Client: What is the target?

Consultant: Thymidylate kinase from Candidatus Bipolaricaulota, possibly just one domain of the protein. The site is a surface of helices, strand residues and loops, mixing hydrophobic and charged side chains.

Client: The target sequence is: MEARVRETGVQRLPGGHASPEKPLFVVLEGPDASGKSTQLRLLSEELSRRNIPHITTREPGSTRVGRALRQLLLDPEQKIRPFTELLLMVADRHEHVEEVIRPALAAGKWVLCSRYTMSSLAYQGHGRGLDLNLIRELNRLATGGLEPDYVFLLDLPPQVAYQRTQMRDRFEGEGLTFFTQVRAGYLELIRNLPRGYLVDATASPEQVCREILARLPLSG

My starting design, a 94-residue minibinder, is: MRLDEPIEREYELPDGVTAFVWVGTSGRIQIFLAAPRRRISRREALRLRREVLRRLKRELGIVPESPEDVLVWVQIPGKKGEFRPISLRERRRR

This is the structural model for those sequences.
């Protein structure tokens, strides 16, 4: 006579909000002057009000290894070849996915992330002229195929992005032509992404946040 | 007014000024006025703003919902690709 294994299955009265148990990976893209950090803070405050477990994070520089890589990548004194720049970004991304993003998702936490795979396609691809298919392959290897559930592009005219920056790092010190190429790349990339949304970042921070929240699967 | 995509136009204006016009998906309008070899005064920028808005209305039916939805920028002379905003109103603090 064998002991009967009691099976609890998934059967519960579903009035207990089973849908919030799927953590989402949400990415904000755009130039630094687009207000991504402000939006992460505002979104985090809203998720906290709803008692939704989450983290905020960014690329590059959200791991111990990543912090060292960020210092090289953003240092205005560094001359870095475009392909080296790509490899450093991809190395940071791999560490970030393995140490931060996957563990948070596995723990049932939403991940709100400033920059991810699309940033490399926009900056190193469209901005620096590197081969987009190469960047896509490196991203797949670095991330193990982990894709965001939502991507929001905080869009600005390049002239506004350029004026708002203080040229504090290697990317912010680029001229208007570079920002224009990056933006054109972002627009093409977001248009071809089923879960990608274009948000007018010239609007107020509150309006931008409302636009983002309206696209997320949050109850009222 | 909401748009699916930003609208971008380039207008040739009097006296060698080119306007690069951006209408964001929220309906906000950015007007960048460039004249490579001269300064554009605030008075001229405000006049050109009106001309650009007239063209946007005539050609595309675009009308801003309020004056604060339109920002005007002028190129900084000698600084390729750099622009500064022009205030439409008196400064909020003196």
């Amino acid at each position: 006579m064998e002991a009967r294994v009691r099976e609890t299955g998934v059967q519960r009265l579903p009035g207990g909000h089973a849908s919030p148990e799927k953590p989402l990976f949400v990415v904000l893209e755009g130039p630094d002057a687009s207000g991504k950090s402000t939006q992460l803070r505002l979104l985090s405050e809203e998720l906290s009000r709803r008692n939704i477990p989450h983290i905020t994070t960014r690329e590059p520089g959200s791991t111990r290894v990543g912090r060292a890589l960020r210092q090289l990548l953003l240092d205005p004194e560094q001359k870095i070849r475009p392909f080296t720049e790509l490899l450093l970004m991809v190395a940071d991304r791999h560490e970030h996915v393995e140490e931060v993003i996957r563990p948070a998702l596995a723990a049932g936490k939403w991940v709100l992330c400033s920059r991810y795979t699309m940033s490399s396609l926009a900056y190193q691809g469209h901005g620096r002229g590197l081969d987009l298919n190469l960047i896509r392959e490196l991203n797949r290897l670095a991330t193990g195929g982990l894709e965001p559930d939502y991507v929001f592009l905080l869009d600005l005219p390049p002239q506004v992005a350029y004026q708002r920056t203080q040229m504090r790092d290697r990317f912010e010190g680029e001229g208007l032509t570079f920002f224009t190429q990056v933006r054109a790349g972002y627009l093409e990339l977001i248009r071809n992404l089923p879960r990608g949304y274009l948000v007018d970042a010239t609007a107020s921070p509150e309006q931008v946040c409302r636009e983002i929240l309206a696209r997320l699967p949050l109850s009222g | 007014m909401r748009l699916d995509e930003p609208i971008e136009r380039e207008y040739e204006l009097p006296d060698g000024v080119t306007a690069f016009v951006w209408v964001g998906t929220s309906g906000r309008i950015q007007i960048f006025l460039a004249a490579p070899r001269r300064r554009i005064s605030r008075r001229e920028a405000l006049r050109l703003r009106r001309e650009v808005l007239r063209r946007l209305k005539r050609e595309l039916g675009i009308v801003p919902e309020s004056p604060e939805d339109v920002l005007v920028w002028v190129q900084i002379p000698g600084k390729k690709g750099e622009f500064r905003p022009i205030s439409l109103r008196e400064r909020r603090r003196r």

Consultant: Every structure and binding outcome here is computed, and none is measured. The target residues we discuss lie between D155 and E211; lower numbers belong to the binder. Each round is compared with the template, meaning the best design so far.

Client: The first swap is R2Q. The binder's loop residue R2 forms a salt bridge with the target's E211. Is the variant at least as good as the template?

Consultant: Yes, it is predicted to match it, so the template stays. Q2 only grazes E211, while the binder's Q30 gains contact with T202. The salt bridge seems dispensable.

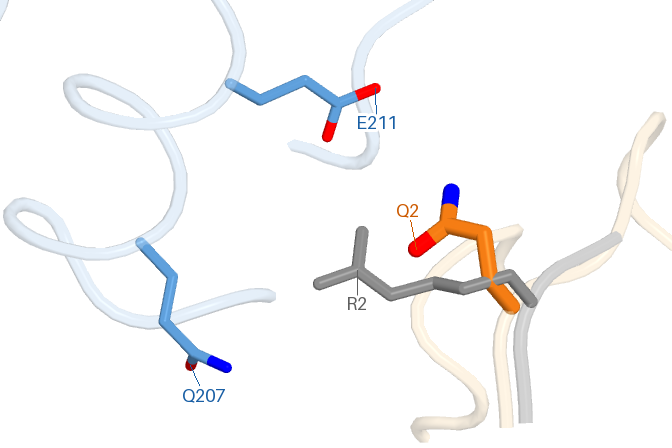
R2Q near the target's Q207 and E211, with the old side chain gray, the new one orange and target residues blue. The close-ups each come from a single predicted structure, whose polar contacts are dashed; the text goes by what most predictions agree on, which may be fewer bonds.

Client: Next is E82A, at a loop residue resting against the target's Y162. Would you anticipate weaker binding?

Consultant: No, comparable binding is predicted, and we keep E82. Alanine makes no lasting contact, which suggests the glutamate contributes little.

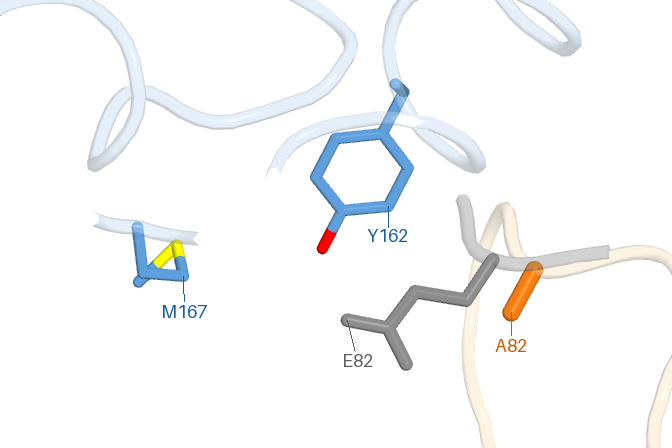
E82A with the target's Y162 and M167.

Client: Its loop neighbour G81 just brushes Y162 and L176. What does G81A do to the bound state?

Consultant: Its predicted stability is essentially unaltered. The new methyl group nestles against both residues, but apparently adds too little to matter. G81 stays.

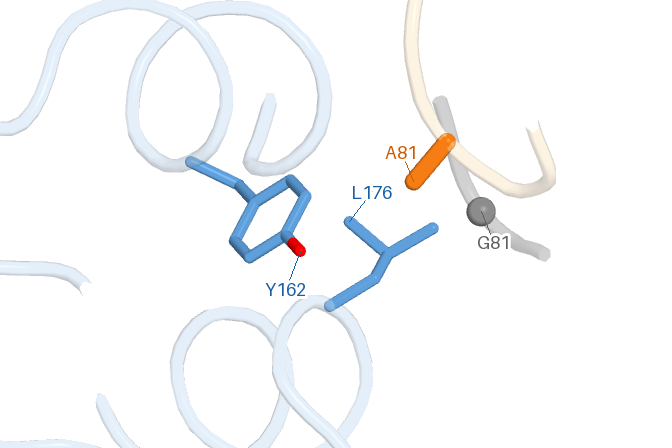
G81A with the target's Y162 and L176.

Client: F20, on the binder's second strand, has no consistent target contact. Would F20Q change binding?

Consultant: Yes, it is predicted to bind more strongly, and becomes the template. Q20 hydrogen-bonds to the target's Q159. The likely advantage is that an amide can pair with another amide, which a phenyl ring cannot do in the same way.

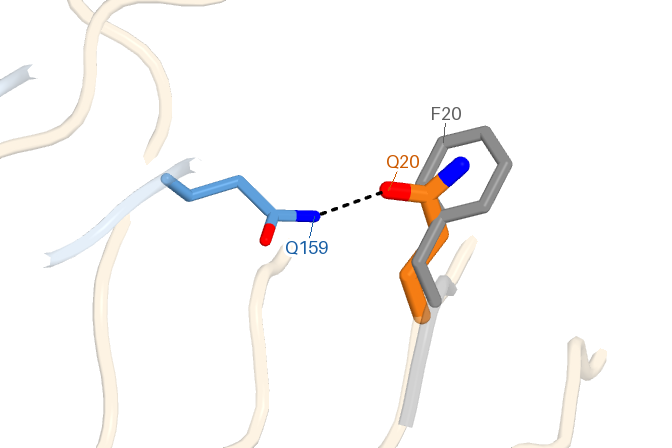
F20Q with the target's Q159.

Client: Now T25P with F83L. T25, in a loop, lightly touches L198 and D200; F83, on the fifth strand, lies against Q159. Does the pair clear the template's bar?

Consultant: No, it falls short in the prediction and is dropped. P25 contacts L198, and L83 contacts Q159 and Q163, with a backbone hydrogen bond to the latter. However, the binder's P6 loses L198, and S26 loses its backbone bond to D200. Proline may distort that loop, though either swap could be responsible.

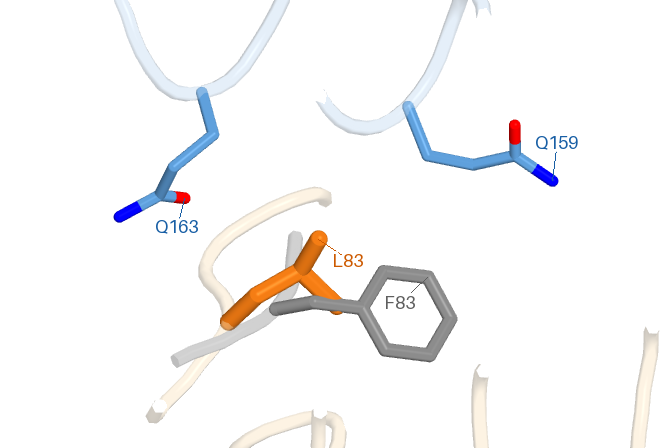
F83L with the target's Q159 and Q163.

Client: What about W22Q with F32T? W22, on the second strand, sits against P157 and T202; F32, on the third, covers P157, Q159 and V160. Should I expect weaker binding?

Consultant: Yes, much weaker binding is predicted, with no reliable bound arrangement, so both are discarded. Replacing two aromatics with smaller polar groups probably strips the cover from the hydrophobic P157 and V160. Their separate effects are unknown.

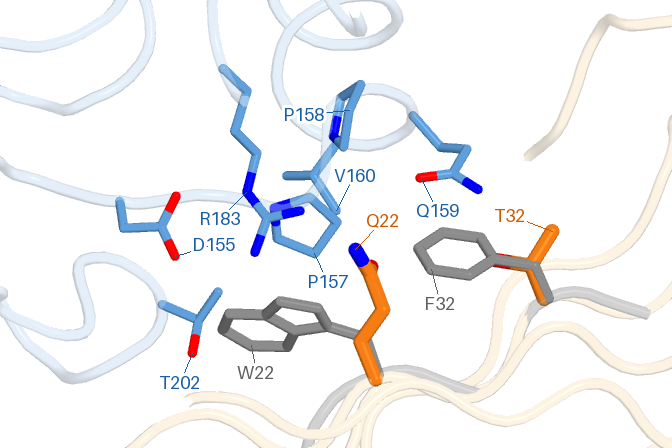
W22Q and F32T, laid onto the earlier design's pose, with target residues including P157, Q159, V160 and T202.

Client: Then P6G with Q20N. The loop residue P6 leans on L198, and Q20 has its hydrogen bond to Q159. How does the bound state fare?

Consultant: It is greatly destabilised in the prediction, and the binder cannot be placed with confidence. Glycine may loosen the loop, and asparagine may be too short to reach Q159; either or both could explain it. The template stands.

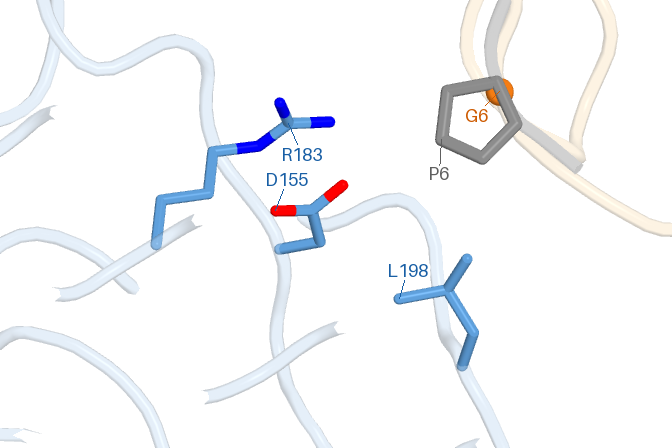
P6G with the target's D155, R183 and L198.

Client: G24, on the second strand, has only glancing contact with D200. Would G24A bind any differently?

Consultant: Yes, more weakly by prediction, so glycine stays. A24 presses on D200. The binder's R28 gains a salt bridge there and F83 a backbone bond to Q163, but S26 loses its backbone bond to D200 and R28 its packing against T202. The methyl probably crowds a close fit.

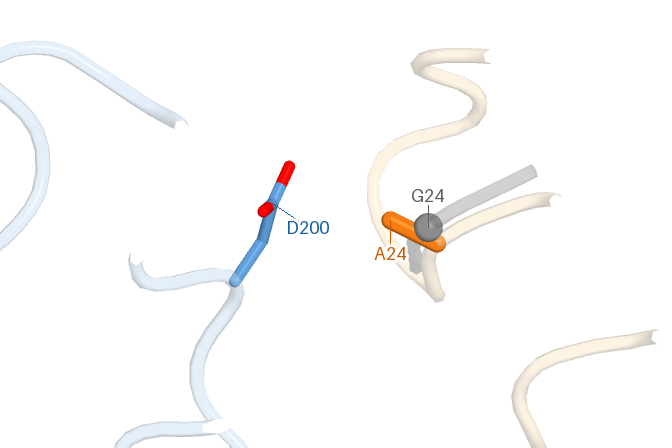
G24A with the target's D200.

Client: Next come E5W and D69A, both in loops. E5 forms a salt bridge with R191, and D69 has no regular target contact. Is this at least the template's equal?

Consultant: Yes, it is predicted to surpass it, and both swaps carry forward. W5 spreads across L187, I190, R191 and L198, and F83 gains a backbone bond to Q163. A69 stays off the target. Burying that hydrophobic patch plausibly outweighs the salt bridge, although W5 is never tested alone.

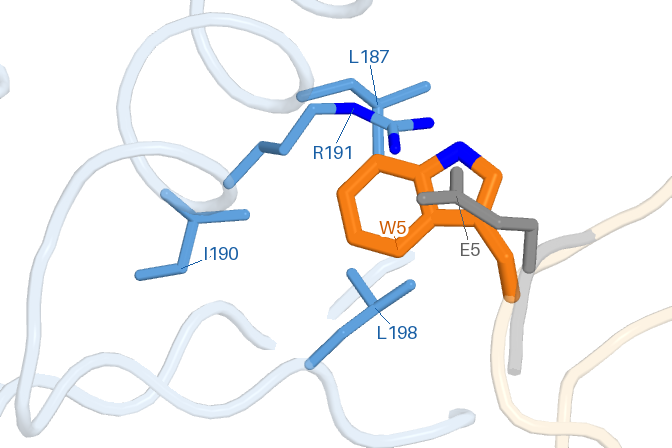
E5W with the target's L187, I190, R191 and L198.

Client: F83 now has that Q163 bond and its contact with Q159. Would you anticipate F83A binding less well?

Consultant: Yes, far weaker binding is predicted, and F83 is retained. Alanine keeps the backbone bond but loses Q159. Elsewhere, W5 slides from L187 and I190 toward V199 and D200, R2 loses E211, and T25 gains a backbone bond to D200. The ring seems to hold the whole binder in position.

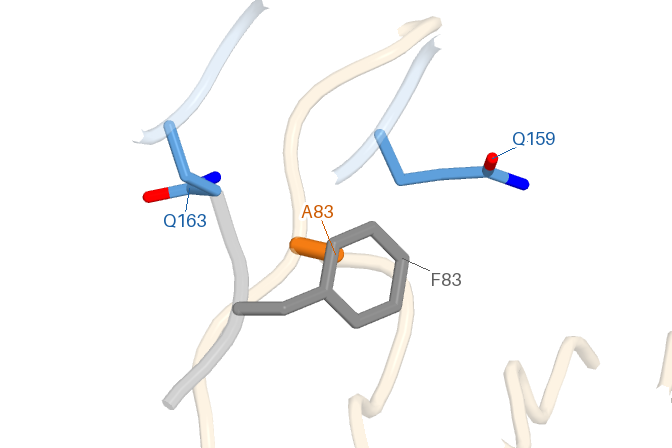
F83A with the target's Q159 and Q163.

Client: Consider W22Y with A34I. W22 currently touches P157, D200 and T202, while A34, on the third strand, has no stable target contact. What is the effect on the bound state?

Consultant: It is predicted to be stabilised, making this the template. Y22 lies against P157, P158, Q159 and R183, and hydrogen-bonds to Q159; I34 stays clear of the target. P6 gains L187, while R28 loses a hydrogen bond to T202. An aromatic ring with a hydroxyl may suit this partly polar spot, but I34 could also contribute.

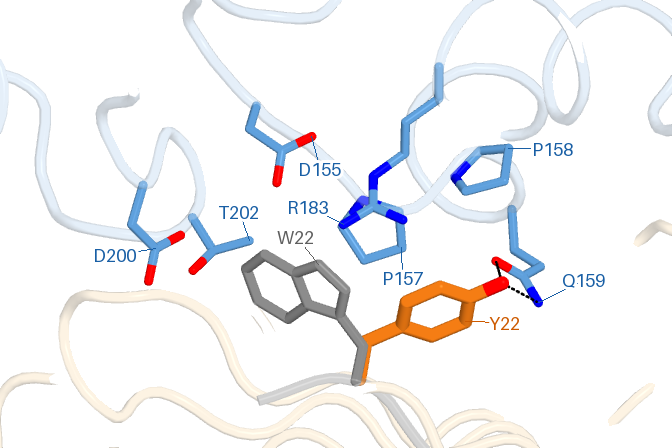
W22Y with target residues including P157, P158, Q159 and R183.

Client: Now P6E with W73Y. P6 rests on L187 and L198, and W73, on the fourth strand, on V160. Would binding differ?

Consultant: Yes, it is predicted to be much weaker, with no trustworthy pose, so neither is kept. A charge beside two leucines is probably unfavorable, and the smaller ring may cover V160 less well. The blame cannot be divided.

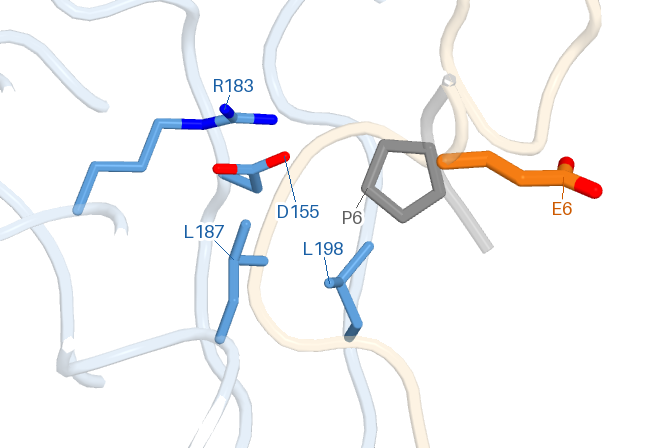
P6E, laid onto the earlier design's pose, with the target's D155, R183, L187 and L198.

Client: E8, on the first strand, forms a salt bridge with R183. Does E8D meet the template's standard?

Consultant: Yes, it is predicted to exceed it and takes over. D8 keeps the bridge. Y22 trades its Q159 hydrogen bond for one to D155 and leaves P158, P6 leaves L187, and T25 gains a backbone bond to D200. The shorter acid may let the binder settle more favorably, though these mixed changes don't establish why.

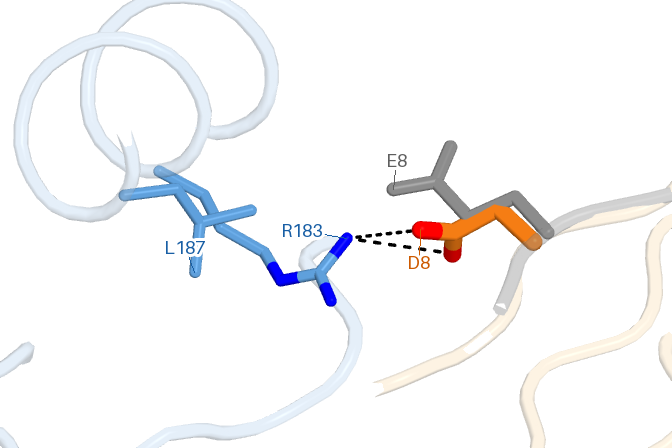
E8D with the target's R183 and L187.

Client: Take K79R with E82L, both in a loop. K79 makes no persistent target contact, and E82 now only skims Y162 and Q163. Would you expect weaker binding?

Consultant: No, comparable binding is predicted, leaving the template unchanged. L82 contacts Y162, Q163 and Q166, while R79 remains unengaged. The added contact apparently brings little, unless the swaps offset each other.

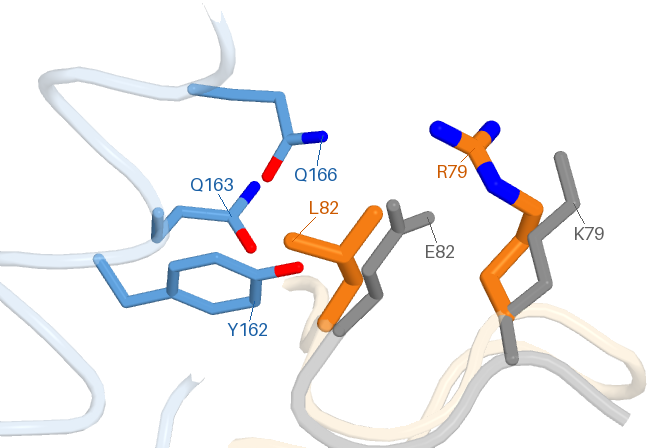
E82L and K79R with the target's Y162, Q163 and Q166.

Client: And E82L alone, replacing that same lightly touching glutamate? What happens to the bound state?

Consultant: Its modelled stability is essentially unaltered, so E82 stays. Leucine sits against Y162 and Q163. Since glutamate, alanine and leucine fare alike, this position seems peripheral, and K79R appears neutral too.

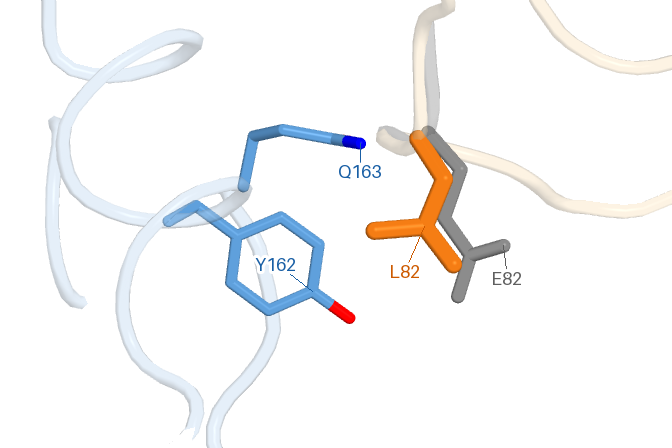
E82L with the target's Y162 and Q163.

Client: Which design is best overall?

Consultant: The template from the E8D round, carrying E5W, E8D, F20Q, W22Y, A34I and D69A. It has a confidently modelled interface and is predicted to bind far better than the start.

Its sequence is: MRLDWPIDREYELPDGVTAQVYVGTSGRIQIFLIAPRRRISRREALRLRREVLRRLKRELGIVPESPEAVLVWVQIPGKKGEFRPISLRERRRR

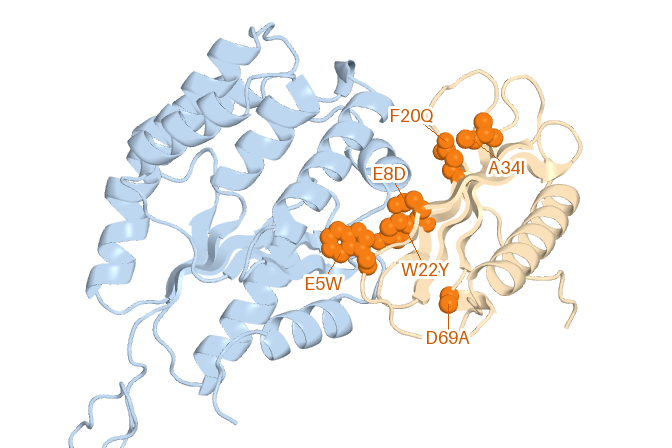
The final complex, with the target pale blue, the binder pale orange and side chains that differ from the start as orange spheres.

Client: So what does this target want from a binder?

Consultant: The predictions favor hydrophobic cover in two places: W5 over the target's L187, I190 and L198, assisted by P6, and the aromatics Y22, F32 and F83 around P157, Q159 and V160. Among these, only F83's importance is shown by a single swap.

They also favor polar groups of suitable length: glutamine at binder position 20 for Q159, and aspartate at 8 for R183. Glycine at 24 appears to leave room for T25 and S26 to hydrogen-bond with D200. Positions 2, 79, 81 and 82 tolerate the swaps tried, without predicted gain.

The predictions argue against crowding D200 or cutting F83 down to alanine. With less certainty, because those swaps come in pairs, they also disfavor replacing P6, putting proline at 25, shortening Q20, shrinking W73, or making positions 22 and 32 small and polar.